Tuning a minibinder against an archaeal polyprenyl synthetase

The target is an archaeal polyprenyl synthetase, possibly a single domain of it: MDEAELARTAAREAVADITPRGLRDVIDDLLSDASMVPGALTVLSADALTGPVDEDAVARRAAGVQLIYEGLRLTRHLVETEPWEHASPGADLPADLDVLAADVLVARGFRLLAHTEAASDAVAAVREFGRHETDRQHDRASDARTLETTVFELGVVAGATATGNDTPLDLRRYAIGLARSNSPPPLASADDLLPDTIEDVLQRVSTPRADDTAKPRSATDP

The starting binder has 87 residues: MNKILVLFFLIQFILFAEALSKEERHEYKKELMDRYGDYVDDDLIEVIRNKLIDLGYLPEDDDDDIDEESKIFKKALKEFVEDYKKS

The predicted pose of the binder on its target:
Amino acid sequence: MDEAELARTAAREAVADITPRGLRDVIDDLLSDASMVPGALTVLSADALTGPVDEDAVARRAAGVQLIYEGLRLTRHLVETEPWEHASPGADLPADLDVLAADVLVARGFRLLAHTEAASDAVAAVREFGRHETDRQHDRASDARTLETTVFELGVVAGATATGNDTPLDLRRYAIGLARSNSPPPLASADDLLPDTIEDVLQRVSTPRADDTAKPRSATDP
Amino acid sequence: MNKILVLFFLIQFILFAEALSKEERHEYKKELMDRYGDYVDDDLIEVIRNKLIDLGYLPEDDDDDIDEESKIFKKALKEFVEDYKKS
């Protein structure tokens, strides 16, 4: 899907200057294997709304969303596997690069969003991930605000606001519903999870009566 | 408590300082101190400093910063360390 590859390309550009090479290789491998659903949601959301659009700015926002997701996803994996519990003291470990890669991914993703309308939602995604993972360490985990729900919502905010619009509530609900319907991870590819367009989510709000045609995918919110 | 979570979130707080208002930084810092403060020590602070140097956000020496971004990160780390040592 073109939207996913646009986001992947922009994400690779945003990390192309990372040194040393071993760190860049870890990041490049993560991006090559990424489902790209969060970044693709940003592009699809921008395409669904009317307004002045800088396509390069949308691509950079999509990269920001995707890099934050990959960094937080890697952090979640490291927390689950606890690789240092089985290592000799003082050894160089692949997990040391993974921790640094996770920090770099989130930092670079946030840099791309920091001066956009999505900045507060980007911070909120990281804060909520911390709360959720800490609760999980204490056996208080909940499915209500998973990493995927928070980042999919961030994705549509980043895309919608790139067009000069507020983010429609139905678009936020769509994102959260999509994340919940595809729990637990790993995410399937963007081609498997996402339609070619999501404009009909907004048209359902504007047109209260549905047609006899196939129903569009809709977000389910409490 | 998993040390990876603590390290990750303290680094992310420092890196977010640029985009947060003064009030937002105080609120988030309080949240992190309430959640992780008992797991922070001088060794962890030095690990954080070294990672920020390796990432290019801090100069290796504690001399003049070379740009405004480095000054912001240095100030955020100093404020966090000072609040940690008060508690």

The site is mostly helical. The binder's first helix lies along a largely nonpolar surface that includes target V79, V106, F110, V123 and V126, with D103 alongside. Its second helix faces target R127, R131 and T134.

The structures and binding outcomes here all come from computation, not measurement. Each design is built on the current lead, initially the starting binder, and its substitutions are dropped unless it takes over.

Design 1. N2S and F9W replace binder N2, which hydrogen-bonds to target E82 and the V79 backbone, and F9, which rests on target V126, F129 and G130. The model suggests they leave affinity far lower. No reliable pose emerges. Tryptophan may be too bulky against the helix at G130, though losing the asparagine could also matter.

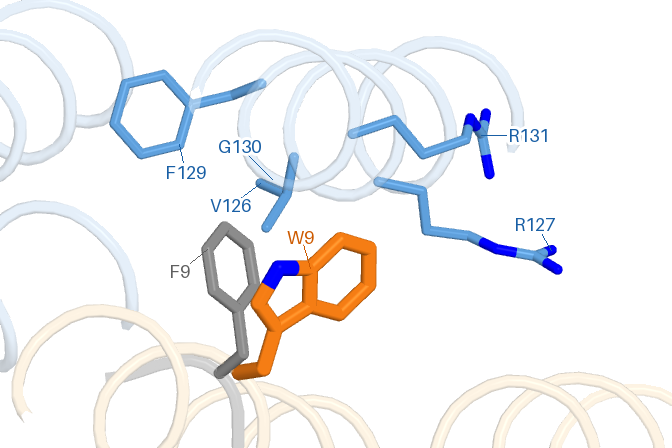
F9W near target V126, F129 and G130, with the old side chain gray, the new one orange and target residues blue. Throughout, dashed lines are the polar contacts of just the one model drawn; the text goes by what most predictions agree on, which may be fewer bonds.

Design 2. This one combines E31K, R35F and K51R. Binder E31 forms salt bridges with target R127 and R131, R35 lies against R131 and T134, and K51 has no steady contact. Predicted association is strongly disfavored relative to the current lead, and the placement is uncertain. A lysine facing arginines plausibly turns attraction into repulsion.

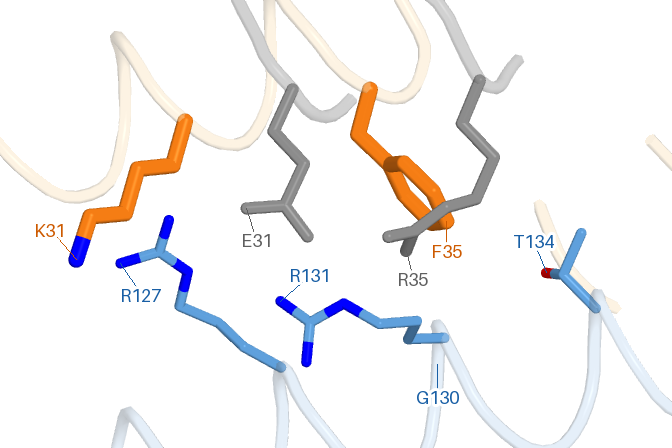
R35F and E31K, laid onto the earlier design's pose, near target R127, R131 and T134.

Design 3. R35K shortens the side chain touching target R131 and T134, while Y57W replaces a loop tyrosine that grazes target A107, R108 and R111. The binder is expected to bind less tightly. K35 only brushes G130 and R131, and W57 only A107. Arginine's reach may matter, since lysine keeps the charge but loses T134.

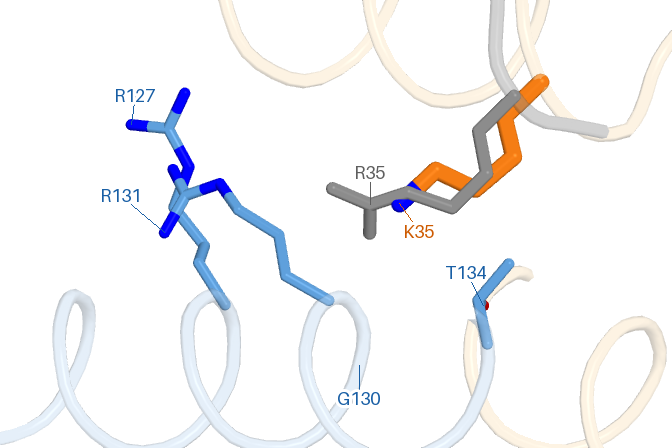
R35K beside target R127, G130, R131 and T134.

Design 4. F9K, I11R and Q12V all fall in the first helix. Binder F9 covers target V126, F129 and G130, I11 touches D103, and Q12 hydrogen-bonds to D103 and meets V106. Introduce these and you get a steep decline in predicted binding, with no dependable pose. Burying lysine on a nonpolar patch is probably costly, and valine cannot supply Q12's hydrogen bond.

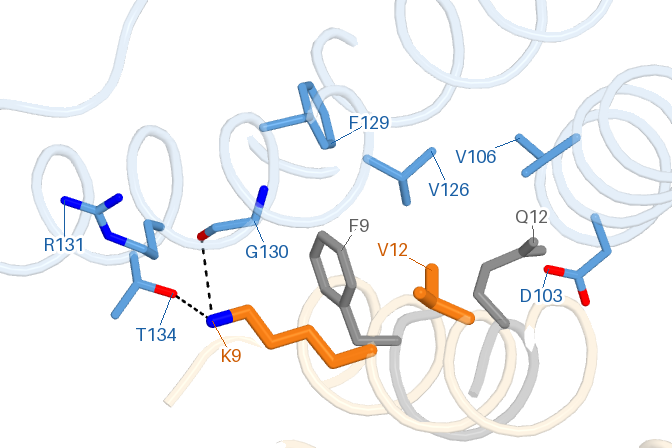
F9K and Q12V near target D103, V106, V126 and F129.

Design 5. Q12R comes with E27D and Y57F. Binder Q12 sits against target D103 and V106, whereas E27 only skims R127 and Y57 is similarly peripheral. The model suggests much lower affinity and cannot place the binder convincingly. Arginine could in principle pair with D103, but may not fit the space glutamine occupies.

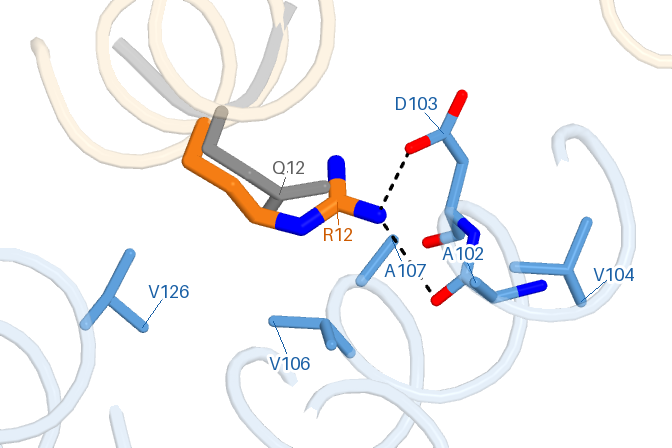
Q12R near target D103, V106 and V126.

Design 6. The substitutions are L5M, F16L and E69W. Binder L5 touches target V79 and E133, F16 spans V106, F110, V123 and V126, and E69 pairs with R111. Association is disfavored in the model. M5 keeps leucine's partners, W69 trades the salt bridge for contact with V104, and L16 reaches only A107 and F110. The lost valine contacts or salt bridge could be responsible.

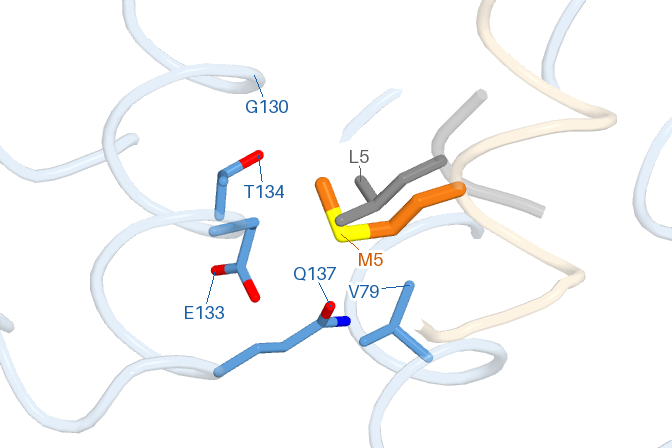
L5M beside target V79, E133 and Q137.

Design 7. E27D and Y28H alter residues facing target R127, which E27 grazes and Y28 leans on. The binder is expected to bind less tightly. Both contacts persist and the binder's N-terminal end gains others, so the contacts do not explain the decline.

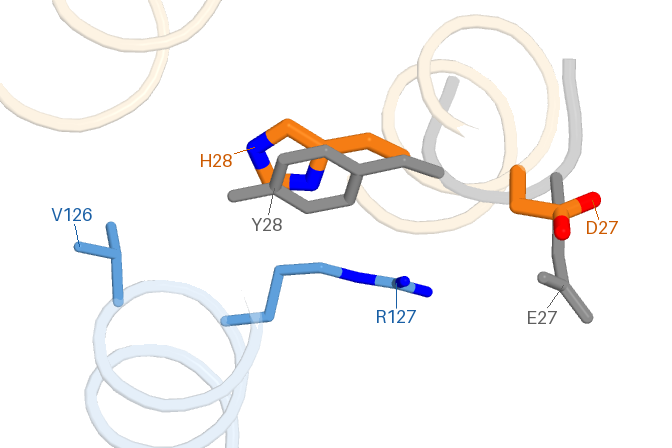
Y28H and E27D beside target V126 and R127.

Design 8. Here we have L5Q, F8Y and Y28F. Binder L5 meets target V79 and E133, F8 nestles among L72, T75, A102, D103 and V106, and Y28 meets R127. What you get is a large predicted loss of binding and no trustworthy pose. A hydroxyl may be unwelcome in F8's mostly nonpolar pocket, but its effect is not isolated.

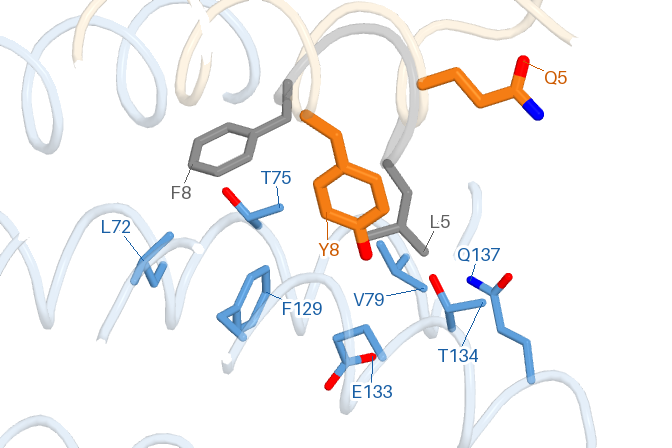
F8Y and L5Q near target L72, T75, V79 and E133.

Design 9. I11L and R35L put leucines where the binder touches target D103 and the R131/T134 patch, respectively. The model suggests affinity falls. L11 still meets D103, but L35 has no steady partner, and binder F8 loses A102 while Q12 loses its D103 hydrogen bond. Removing the repulsion between R35 and R131 apparently does not make up for these losses.

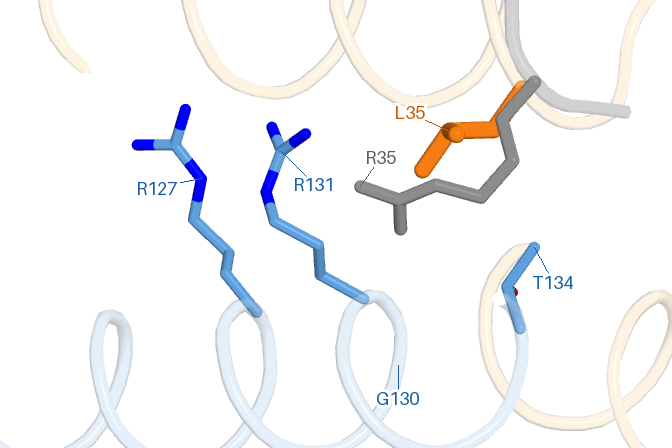
R35L near target R131 and T134.

Design 10. F9M replaces the ring on target V126, F129 and G130, and K29R changes a residue without steady target contact. Predicted association is strongly favored, and this becomes the current lead. M9 keeps V126 and G130, binder F8 now reaches F129, Y36 hydrogen-bonds to the G130 backbone, and M1 meets T134. The L5 contact with V79 and the Q12 hydrogen bond to D103 are lost. R29 stays off the target, so the likelier cause is flexible methionine letting its neighbors settle closer.

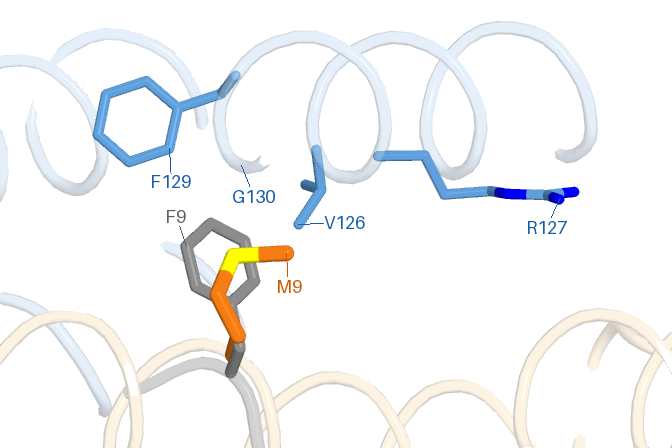
F9M beside target V126, F129 and G130.

Design 11. L15Q and Y28E replace binder L15, now just brushing target A107 and F110, and Y28, which lies on R127. The binder is expected to bind far less tightly. Q15 touches A107 and E28 forms a salt bridge with R127, but binder L20 loses V123. Charge pairing may be a poor substitute for a large ring at position 28.

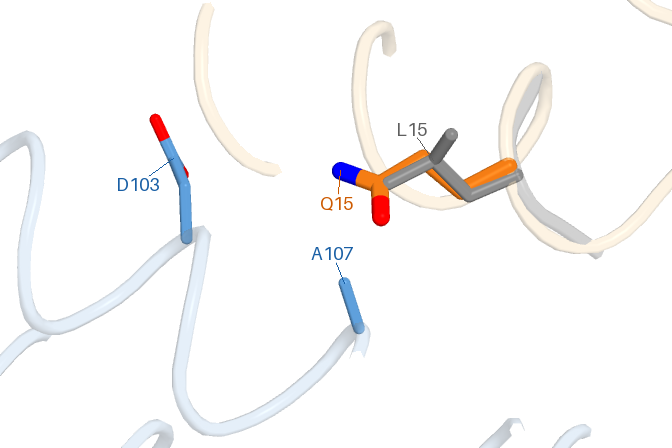
L15Q near target D103 and A107.

Design 12. L15E and E18P alter marginal contacts, L15 with target A107 and F110, and E18 with H115. Introduce them and predicted binding shows essentially no shift, so the current lead stays. E15 touches A107, P18 has no steady partner, and Q12 regains its D103 hydrogen bond. Position 15 seems to tolerate polarity, which points toward Y28E as the problem in design 11.

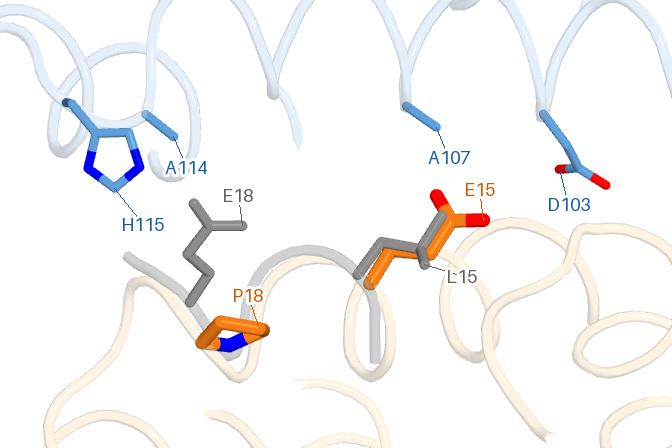
L15E and E18P near target A107, A114 and H115.

Design 13. Y28W enlarges the ring on target R127, while H26N and N50Q change residues with no steady contact. The model suggests higher affinity, making this the current lead. W28 keeps R127 and extends onto V123 and V126. N26 and Q50 stay off the target, so the indole's broader nonpolar coverage is the probable reason.

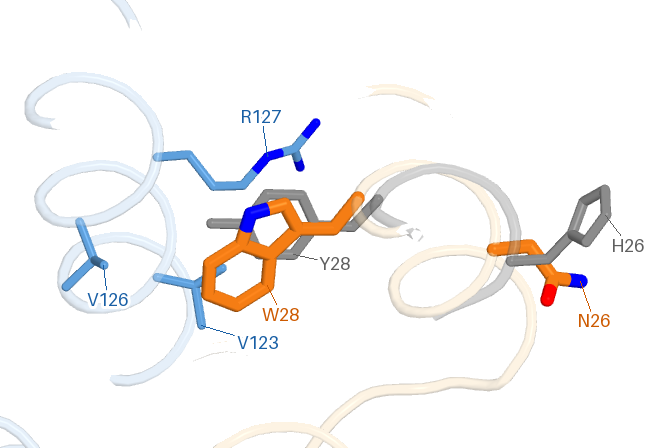
Y28W and H26N, with target V123, V126 and R127.

Design 14. M9F, I11R and F16L replace binder M9 on target V126 and G130, I11 on D103, and F16 on V106, F110, V123 and V126. Association is heavily disfavored in the model. F9 regains F129 and R11 forms a salt bridge with D103, but L16 retains only F110, and Q12 loses the hydrogen bond it makes to the D103 backbone in the current lead. Both the returning ring at 9 and the missing ring at 16 probably contribute.

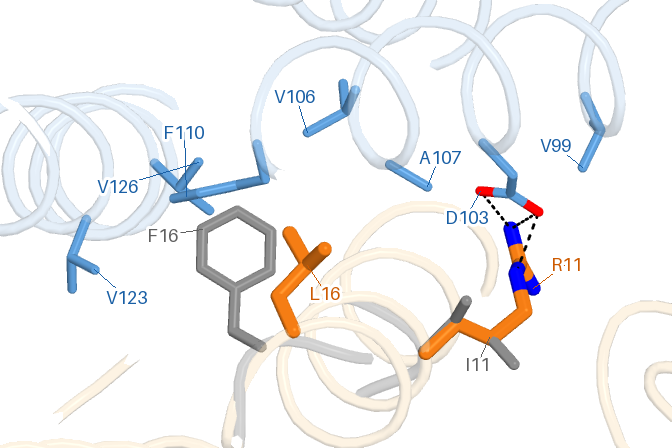
F16L and I11R near target D103, V106, F110, V123 and V126.

Design 15. A19F and K51T replace binder A19, against target F110, and K51, which in the current lead touches L100 and pairs with D103. The binder is expected to bind about as tightly, so neither is kept. F19 reaches R111 and A114, while T51 only skims L100 and D103. A gain may offset a loss, or both may matter little.

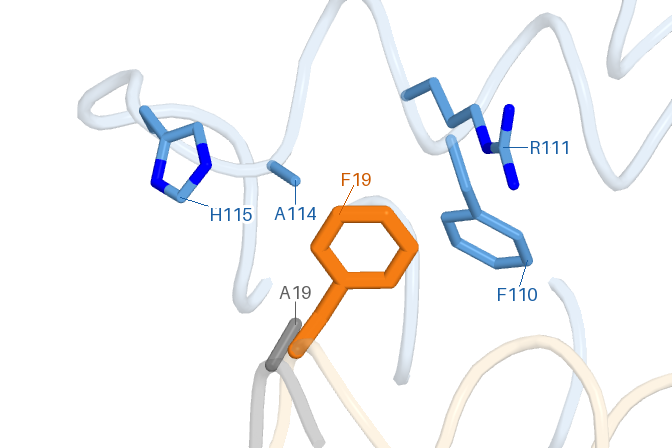
A19F near target F110, R111 and A114.

Design 16. The substitutions are L5A, M9Q and Y36L. Binder L5 touches target E133, M9 covers V126 and G130, and Y36 hydrogen-bonds to T134 and the G130 backbone. You get a decline in predicted binding. A5 grazes V79 and Q137, Q9 keeps only G130, and L36 merely brushes T134. Thinner packing and lost hydrogen bonds are both plausible causes.

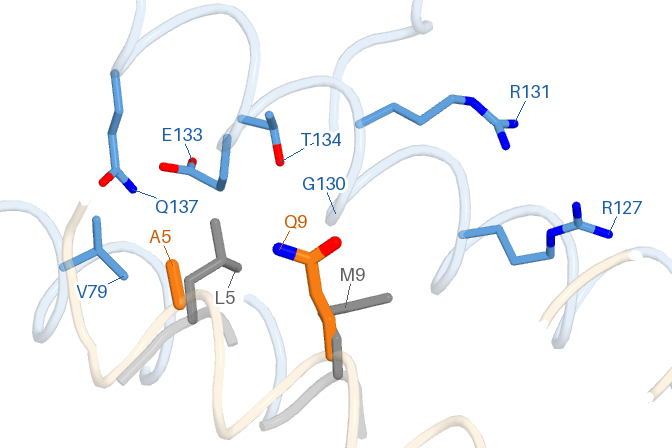
M9Q and L5A near target V79, G130, E133 and Q137.

Design 17. Q12N and L15A shorten binder Q12, which touches target V106 and V126 and hydrogen-bonds to the D103 backbone, and L15, which grazes A107. The model suggests far lower affinity. N12 keeps both valines but loses the hydrogen bond, and A15 has no steady contact. Asparagine is probably too short, though L15A may contribute.

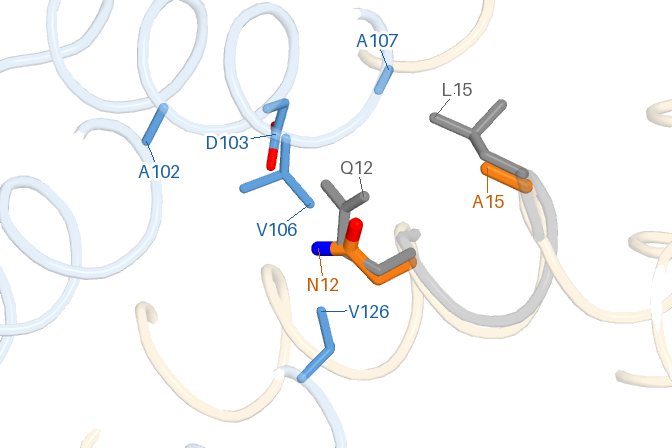
Q12N and L15A near target D103, V106, A107 and V126.

The best overall is design 13, carrying F9M, H26N, Y28W, K29R and N50Q. It has a confidently modeled interface and is predicted to bind far better than the start: MNKILVLFMLIQFILFAEALSKEERNEWRKELMDRYGDYVDDDLIEVIRQKLIDLGYLPEDDDDDIDEESKIFKKALKEFVEDYKKS

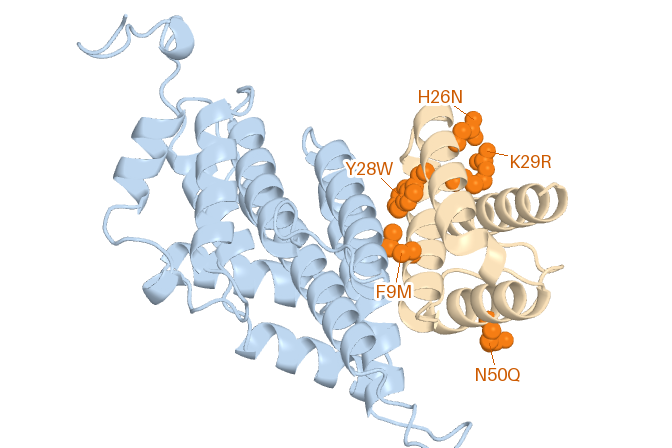
The final complex, with the target pale blue, the binder pale orange and side chains that differ from the start as orange spheres.

So what does this target want? The predictions favor a nonpolar first-helix face, with binder F8 in the pocket around target L72 and V106, flexible methionine at 9 over V126 and G130, and F16 spanning F110 and the nearby valines. Glutamine at 12 supplies the reach to hydrogen-bond with target D103. On the second helix, they favor tryptophan at 28 across target V123, V126 and R127, glutamate at 31 facing R127, arginine at 35 along R131 and T134, and tyrosine at 36 for its hydrogen bonds. Binder positions 15, 18 and 19 look more forgiving.

Most substitutions were tested in groups, so individual assignments remain inferences. The predictions argue against bulky or polar residues at 9, smaller ones at 12, 16 or 28, positive charge at 31, and giving up nonpolar packing for a new salt bridge.